Editing a nanobody against an Acinetobacter glycoside hydrolase

The target is a glycoside hydrolase family 19 catalytic domain-containing protein from Acinetobacter.

Target sequence: MALSKAGFDHVRDKLFKGKLKQTHVNNINAILLAVNKYKVTDLQQVAYILATAYHETNATMEPVREAYWLSEAWRKKNLRYWPWYGRGHVQLTWQVNYERADQKLRLGGKLIKNPDLAMQSTISAEILVLGSKEGWFTNKKLDDFINLQKTDYEGARRIINGTDKAKLVAGYAAIFEDALEK

Starting nanobody, numbered sequentially rather than by an antibody scheme: QVQLVESGGGLVQPGGSLRLSCAASGFTSDNYIVAWFRQAPGKEREGVSWLELSNGDTTYVDSVKDRFTISRHNANNTVYLQMNMLKPEDTAIYYCAANDISNRESLRHPELYWGQGTQVTVSS

Modelled complex:
């Protein structure tokens, strides 16, 4: 699965206000590499994965640190799940989810020892893709909403434990679907 | 509408001092953090110091700790950055920024308000 030049032009115009940065391209491709690695072949599932990353990264497509504009001291004082605060394309949060990601990606405890590894684009993309495919976050997974029988982009929001913005993210998914078909 | 206007930048020799001001208006509550960021030539913008308006808590990056002090003047809603013992590596455009921290949506999808920036140059 790869995005063509025409596909990149489509998302540039529809989602990136006519300007596509190298970091947008690099992170979209990192997600698509993870899609290929974990054999997510349903084009509509891939579109939803990309839409999730677009929304959760505030349109940057780069891995994001929760409260990134504030200090680590602030995060330690104010986030009850510190140091296991939101990181990456999917905002991986809580120690149990970091432990599951470490085990599933066979990182040998490295993610627990250094949670900032979840900020690396490759690891972050793999957490997003495999976690969505297997239902790590809410026990809801891509196949529950997007399969041969249905495409429920709005319901798919439940994969990451969010119910707000379901229509907005579904709209992003439709745009990524069109781009993937080019 | 939150508005931020910086002033007080300039040219100073190494070891000198400057005081930056951020005139702030439009806060709807005290649930804001006001921060100073800086951007050196060819580098990304980085946070320098933070002031939580509700409780007065302050935070600094290690590279400016003990040299810079963030404070505010309650009467006119101005936030200051006192910069002492200035070094050439402190040369940058300094930006005042603010964000509402009252809910988790603001933490995950922040809408930062930015000033226009003020230049600080530390050179002999």

Every structure and binding outcome here is a computer prediction, not a measurement.

1. The first mutant carries p.Trp50Phe and p.His109Gln. In the starting binder, Trp50 of CDR2 hydrogen-bonds to the backbone of target Trp69 and rests against Leu70 and Ser71, while His109 of CDR3 touches target His55 and Glu56. Claim: mutant and start bind about equally. True or false? Result: False; the mutant is predicted to bind worse. It cannot be placed reliably on the target. Phenylalanine cannot donate tryptophan's hydrogen bond, but either edit could be responsible. The start remains the current lead.

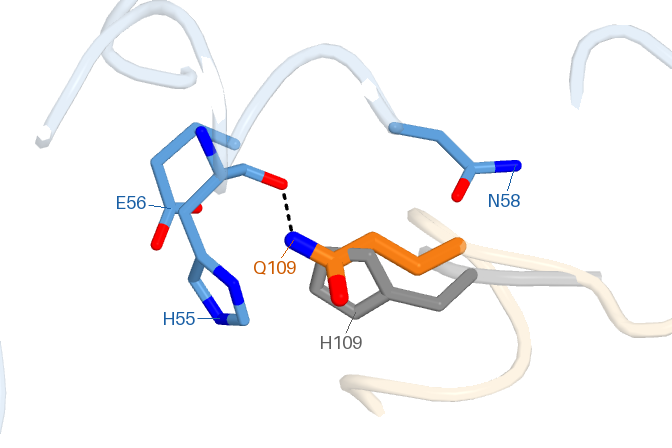
Binder edit p.His109Gln near target His55, Glu56 and Asn58, with the old side chain gray, the new one orange and target residues blue. Here and below, any dashes link polar atoms that lie close in one sampled model; the text goes by what most predictions agree on, which may be fewer bonds.

2. Take p.Ile33Leu with p.Thr59Tyr. Binder Ile33, in CDR1, sits against target Trp69, Leu70 and Trp74; Thr59, in CDR2, only grazes target Ser71 and Ala73. Where does this mutant land relative to the current lead? Result: Below it, by prediction, so both edits are dropped. No dependable complex emerges to show whether leucine's different branching or tyrosine's bulk is the trouble.

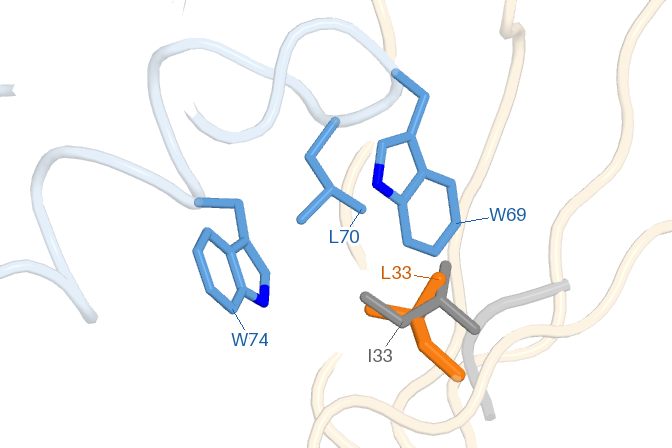
Binder edit p.Ile33Leu beside target Trp69, Leu70 and Trp74.

3. Next come p.Asn99His and p.Pro110Leu, both in CDR3. Binder Asn99 touches target Trp69, and Pro110 lies against target Tyr68 and Trp69. Can you tell whether these edits affect binding? Result: They seem to: predicted binding weakens, and neither is kept. The binding geometry is uncertain. Proline restrains a backbone, so replacing it may loosen the loop, though histidine could also crowd its neighbours.

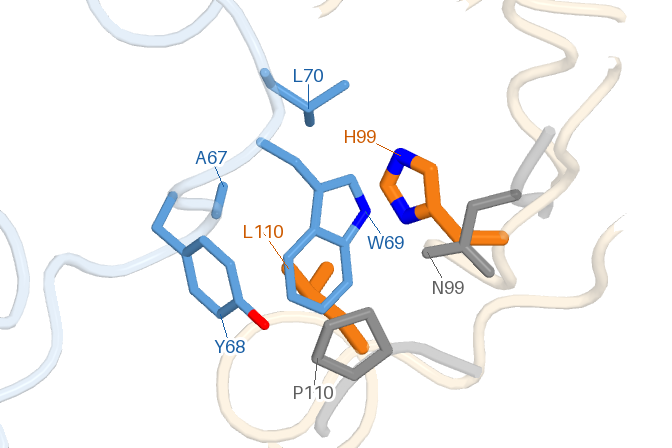
Binder edits p.Pro110Leu and p.Asn99His with target Ala67, Tyr68, Trp69 and Leu70.

4. Now pair p.Pro110Leu with p.Asn99Phe, again replacing two binder residues that touch target Trp69. Does binding survive intact? Result: No, it weakens in the prediction, and the current lead stands. Without a trustworthy placement, there are no contacts to interpret. This mutant and the previous one share Leu110, which makes it a suspect, but both also put a ring at position 99.

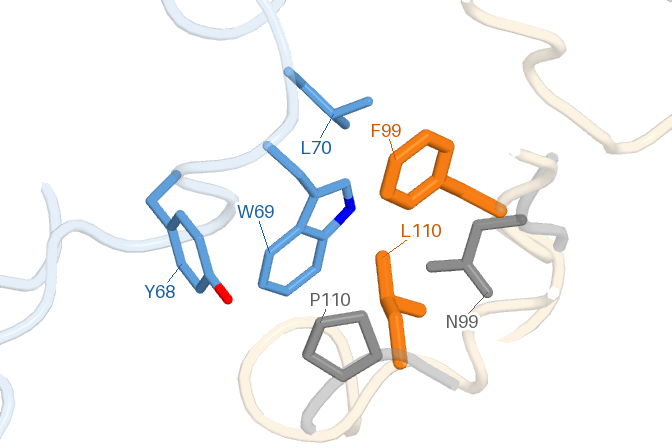
Binder edits p.Pro110Leu and p.Asn99Phe with target Tyr68, Trp69 and Leu70.

5. Consider p.His109Gln alone, removing the binder ring that rests on target His55 and Glu56. Claim: this mutant and the current lead bind about equally. True or false? Result: False; modelled binding is worse, and the edit is discarded. No convincing bound arrangement appears. This edit suffices for a loss without p.Trp50Phe, perhaps because a flexible amide cannot reproduce the fit of histidine's flat, polar ring.

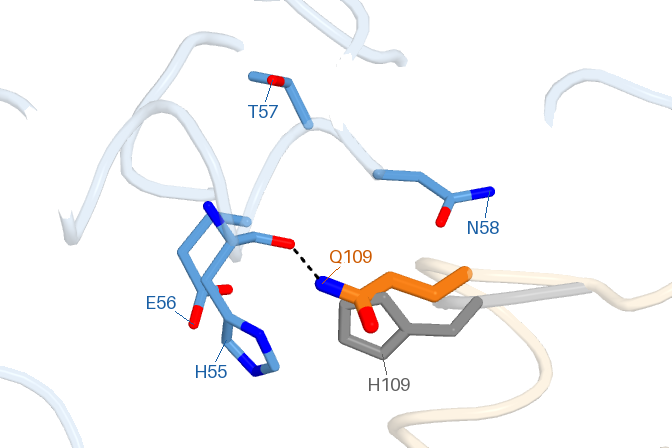
Binder edit p.His109Gln among target His55, Glu56, Thr57 and Asn58.

6. This mutant combines p.Ile33Val and p.Asn99Ile. Binder Ile33 contacts target Trp69, Leu70 and Trp74, and Asn99 shares the Trp69 contact. Where does it land against the current lead? Result: Above it in predicted binding, and both edits are carried forward. Val33 retains only target Leu70, Ile99 reaches Trp69 and Leu70, and binder Ile101 now meets target Trp74. The hydrophobic patch may be repacking more comfortably, although neither edit can be credited alone.

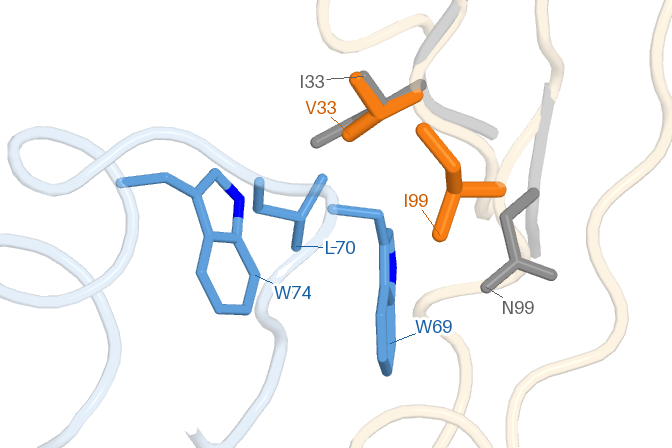
Binder edits p.Ile33Val and p.Asn99Ile beside target Trp69, Leu70 and Trp74.

7. The edit p.Ile99Gly removes the binder side chain that now touches target Trp69 and Leu70. Would you say it affects binding? Result: It seems to: predicted binding improves greatly, and this mutant becomes the current lead. Gly99 scarcely brushes Trp69. Binder Leu112 gains contact with target Tyr68, while binder Arg104 loses a hydrogen bond to target Tyr81. Those contacts hardly explain so large a gain; glycine may supply space or backbone freedom that lets CDR3 settle around the target's aromatic rings.

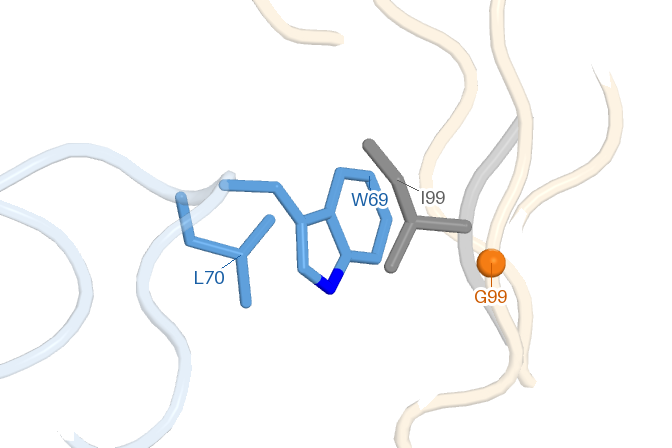
Binder edit p.Ile99Gly next to target Trp69 and Leu70.

8. Try p.Arg104Ile with p.Pro110His in CDR3. Binder Arg104 only skims target Glu66 and Tyr81. Pro110 nestles against target Tyr68 and Trp69, and its backbone hydrogen-bonds to target Asn58. Does binding come through intact? Result: No, it is predicted to weaken sharply, and both edits are dropped. Ile104 stays as marginal as the arginine, whereas His110 keeps only Trp69. The lost contacts point toward the proline replacement, though the pairing prevents a firm assignment.

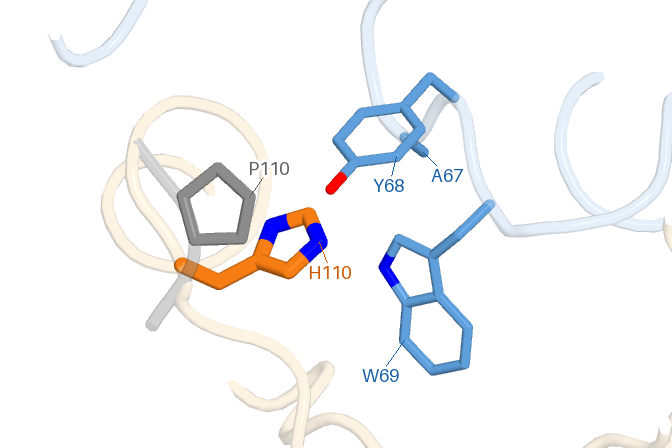
Binder edit p.Pro110His with target Ala67, Tyr68 and Trp69.

9. Here the CDR3 edits are p.Arg108Tyr and p.Leu112Met. Binder Arg108 lies along target Glu66, forms a salt bridge with it and hydrogen-bonds to Thr93; Leu112 touches target Tyr68 and Trp69. Claim: binding matches the current lead. True or false? Result: False; computed binding is worse, so the current lead stays. Tyr108 touches target Glu66 and Gln91 without either polar link, and Met112 loses Tyr68. Binder Arg104 takes over the links to Glu66 and Thr93, apparently without making up for the combined losses.

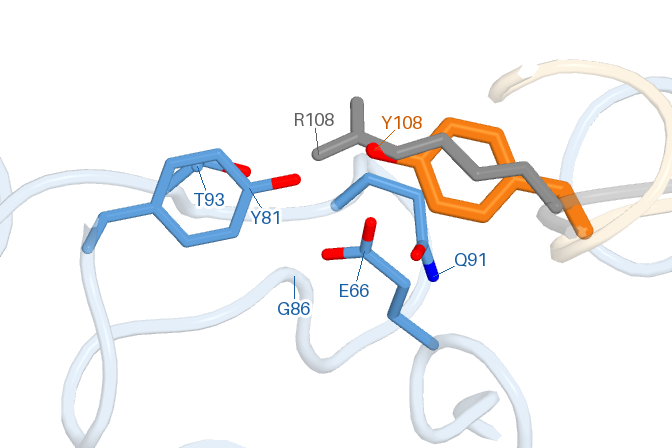
Binder edit p.Arg108Tyr among target Glu66, Tyr81, Gln91 and Thr93.

10. Now take p.Trp50Phe with p.His109Phe. Both original binder residues combine packing with a hydrogen bond to the target backbone, Trp50 at Trp69 and His109 at His55. Where does this mutant fall relative to the current lead? Result: Below it, as modelled, and it is set aside. Phe50 still touches target Leu70 and Ser71, and Phe109 meets Glu56, Thr57 and Asn58, but both hydrogen bonds disappear. Binder Arg108 also releases target Glu66 and Thr93, while Arg104 engages Glu66 and Tyr81. A ring without a polar group seems insufficient at one or both sites.

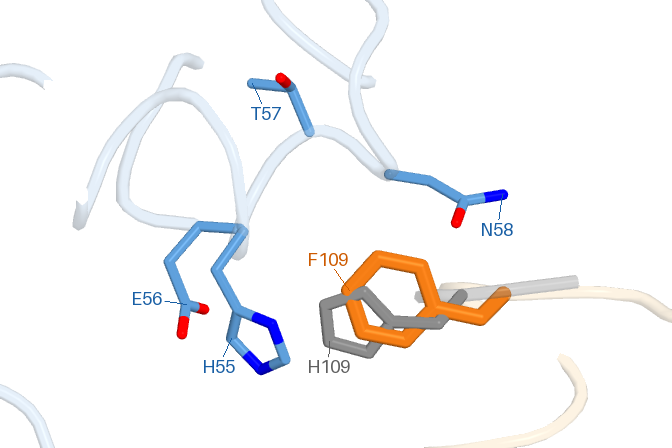
Binder edit p.His109Phe near target His55, Glu56, Thr57 and Asn58.

11. Consider p.Glu52Leu and p.Pro110Val. Binder Glu52, in CDR2, hydrogen-bonds to target Trp74, and Pro110 contacts target Asn58, Tyr68 and Trp69. Do these edits affect binding? Result: They seem to: predicted binding weakens greatly, and neither is retained. Leu52 finds no lasting partner, and Val110 keeps both aromatic contacts but loses the backbone bond to Asn58. Binder Arg108 and Leu112 lose packing against target Glu66 and Tyr68 respectively, although Arg104 bonds to target Tyr81. Hydrophobic replacements may cost both polar links and loop shape.

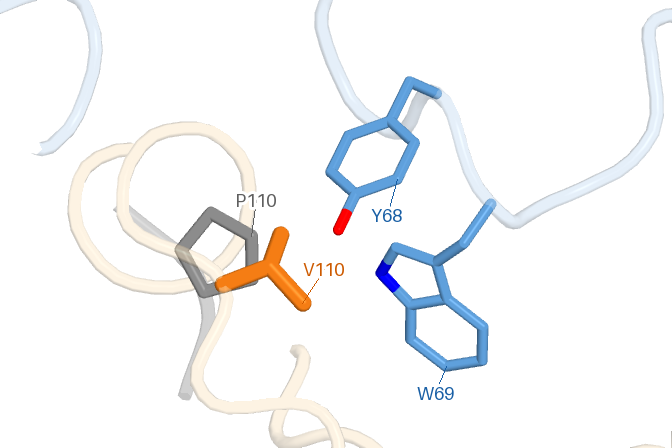
Binder edit p.Pro110Val beside target Tyr68 and Trp69.

12. This mutant carries p.Gly99Val and p.Pro110Met. Binder Gly99 hardly reaches target Trp69, whereas Pro110 rests on that ring and Tyr68 and bonds to Asn58. Does binding survive the pair intact? Result: No, computed binding is far weaker, and the current lead holds. The complex is too uncertain to read. Crowding at 99 and lost rigidity at 110 are both plausible.

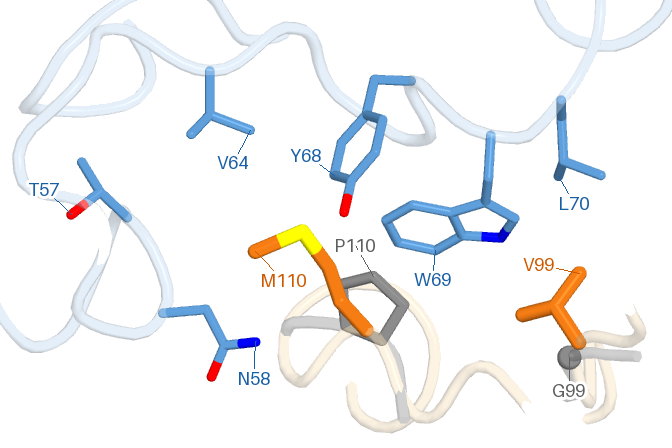
Binder edits p.Pro110Met and p.Gly99Val with target Asn58, Tyr68, Trp69 and Leu70.

13. On its own, p.Gly99Phe puts an aromatic ring where the binder only grazes target Trp69. Claim: mutant and current lead bind about equally. True or false? Result: False; the mutant is predicted to bind far worse, so glycine stays. No reliable placement emerges, but here the loss belongs to a single edit. Position 99 probably lacks room for a large ring, however attractive a nearby tryptophan looks.

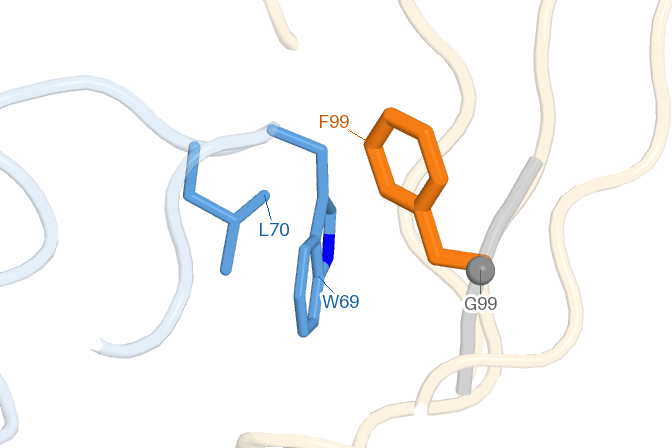
Binder edit p.Gly99Phe next to target Trp69 and Leu70.

14. Take p.Ile101Val with p.Leu112Ile, both in CDR3. Binder Ile101 leans on target Trp74, and Leu112 on target Tyr68 and Trp69. Where does this mutant land relative to the current lead? Result: Above it, by prediction, and both edits are adopted. Val101 and Ile112 keep the same partners. Binder Glu52 now lies against target Trp74 and forms a salt bridge with Lys77, while binder His109 loses its hydrogen bond to target His55. Subtly reshaped hydrophobic side chains may let CDR2 sit more favorably, but their contributions cannot be separated.

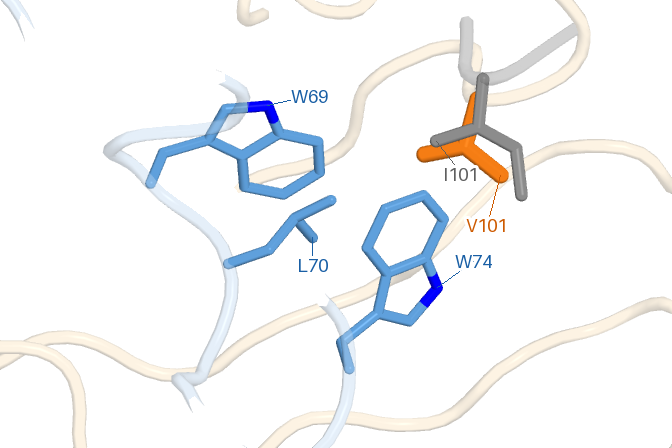
Binder edit p.Ile101Val with target Trp69, Leu70 and Trp74.

15. Next are p.Glu52Thr and p.Glu105Asp. Binder Glu52 touches target Trp74 and pairs with Lys77; Glu105, in CDR3, sits near the similarly negative target Asp164. Can you tell whether binding changes? Result: It doesn't appear to in the prediction, so the current lead remains. Thr52 gives up the salt bridge and hydrogen-bonds to Trp74. Asp105 stays near Asp164 but pairs with target Lys165. Binder Val33 gains target Trp74, and binder Thr59 bonds to target Ser71 and touches Ala73. Gains and losses may cancel.

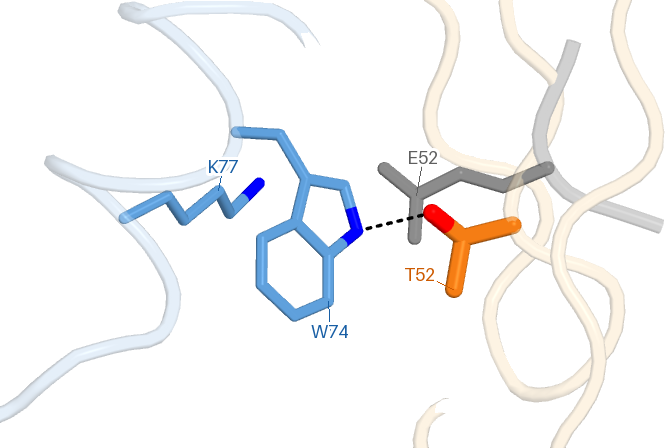
Binder edit p.Glu52Thr beside target Trp74 and Lys77.

16. Now p.Glu52Thr comes with p.Thr58Ala, also in CDR2. Binder Glu52 engages target Trp74 and Lys77, while Thr58 has no consistent target partner. Does binding survive intact? Result: Yes, predicted binding is about the same, and the edits are not adopted. Thr52 again hydrogen-bonds to Trp74, binder Val33 and Thr59 make the same new contacts, and Ala58 stays uninvolved. That rearrangement plausibly compensates for the missing salt bridge.

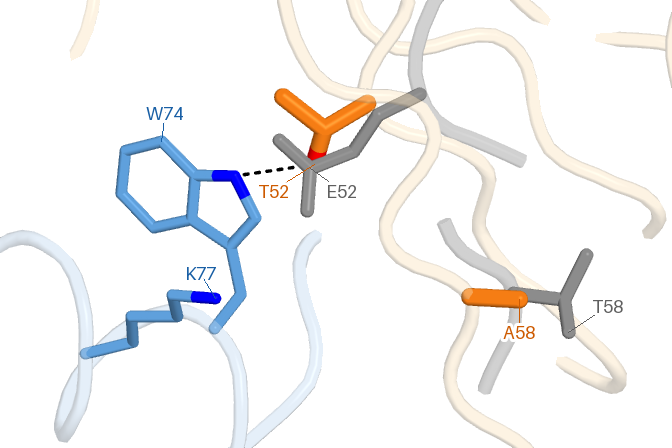
Binder edits p.Glu52Thr and p.Thr58Ala with target Trp74 and Lys77.

17. Alone, p.Thr58Ala trims a binder side chain that makes no persistent contact with the target. Claim: this mutant binds about as well as the current lead. True or false? Result: True, about equally, as computed, and the current lead is unchanged. Ala58 likewise finds no partner, suggesting that threonine's hydroxyl contributes little here.

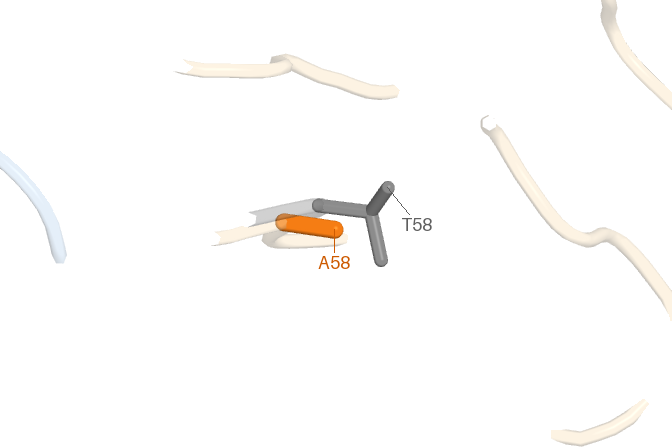
Binder edit p.Thr58Ala, with no target residue near enough to draw.

18. Combine p.Thr58Ala with p.Glu105Asp. Binder Thr58 is off the interface, and Glu105 lies close to target Asp164. Where does this mutant stand against the current lead? Result: On par in predicted binding, so neither edit is kept. Ala58 remains uninvolved, and Asp105 still faces Asp164, this time without a bridge to target Lys165. Shortening the acid presumably leaves any repulsion much as it was.

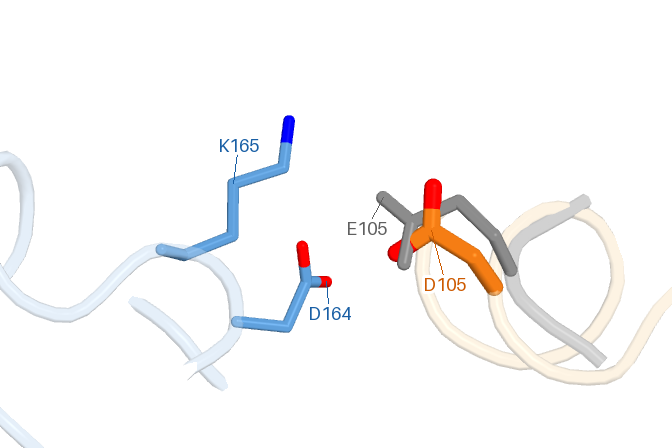
Binder edit p.Glu105Asp near target Asp164 and Lys165.

The best design overall is mutant 14, which differs from the start by p.Ile33Val, p.Asn99Gly, p.Ile101Val and p.Leu112Ile. It is predicted to bind far better than the start, with a confidently modelled interface.

Final sequence: QVQLVESGGGLVQPGGSLRLSCAASGFTSDNYVVAWFRQAPGKEREGVSWLELSNGDTTYVDSVKDRFTISRHNANNTVYLQMNMLKPEDTAIYYCAAGDVSNRESLRHPEIYWGQGTQVTVSS

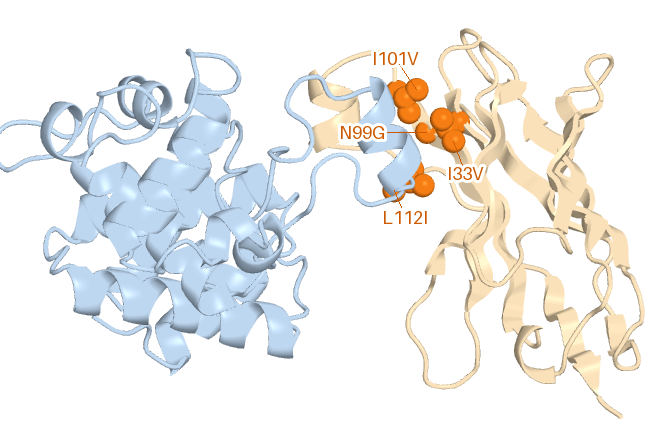
The whole final complex, with the target pale blue, the binder pale orange and side chains that differ from the start as orange spheres.

What does this target want from a binder? The predictions favor a close hydrophobic fit around target Tyr68, Trp69, Leu70 and Trp74, supplied by binder Val33, framework Phe37, Trp50, Val101, Leu107, Pro110 and Ile112. The clearest single preference is for glycine at binder position 99, where leaving room appears more valuable than direct contact.

Around that core, the predictions favor keeping polar partners: binder Trp50 and Leu107 bond to the target backbone, His109 to target Asn58 and Arg104 to target Tyr81, while Arg108 pairs with target Glu66, and Glu52 and Asp57 with target Lys77. The binder tolerates threonine at 52, alanine at 58 and aspartate at 105 without predicted gain. The predictions argue against phenylalanine at 99 and glutamine at 109 and, on the evidence of paired edits only, against replacing Pro110 or stripping the polar groups from Trp50, Arg108 and His109.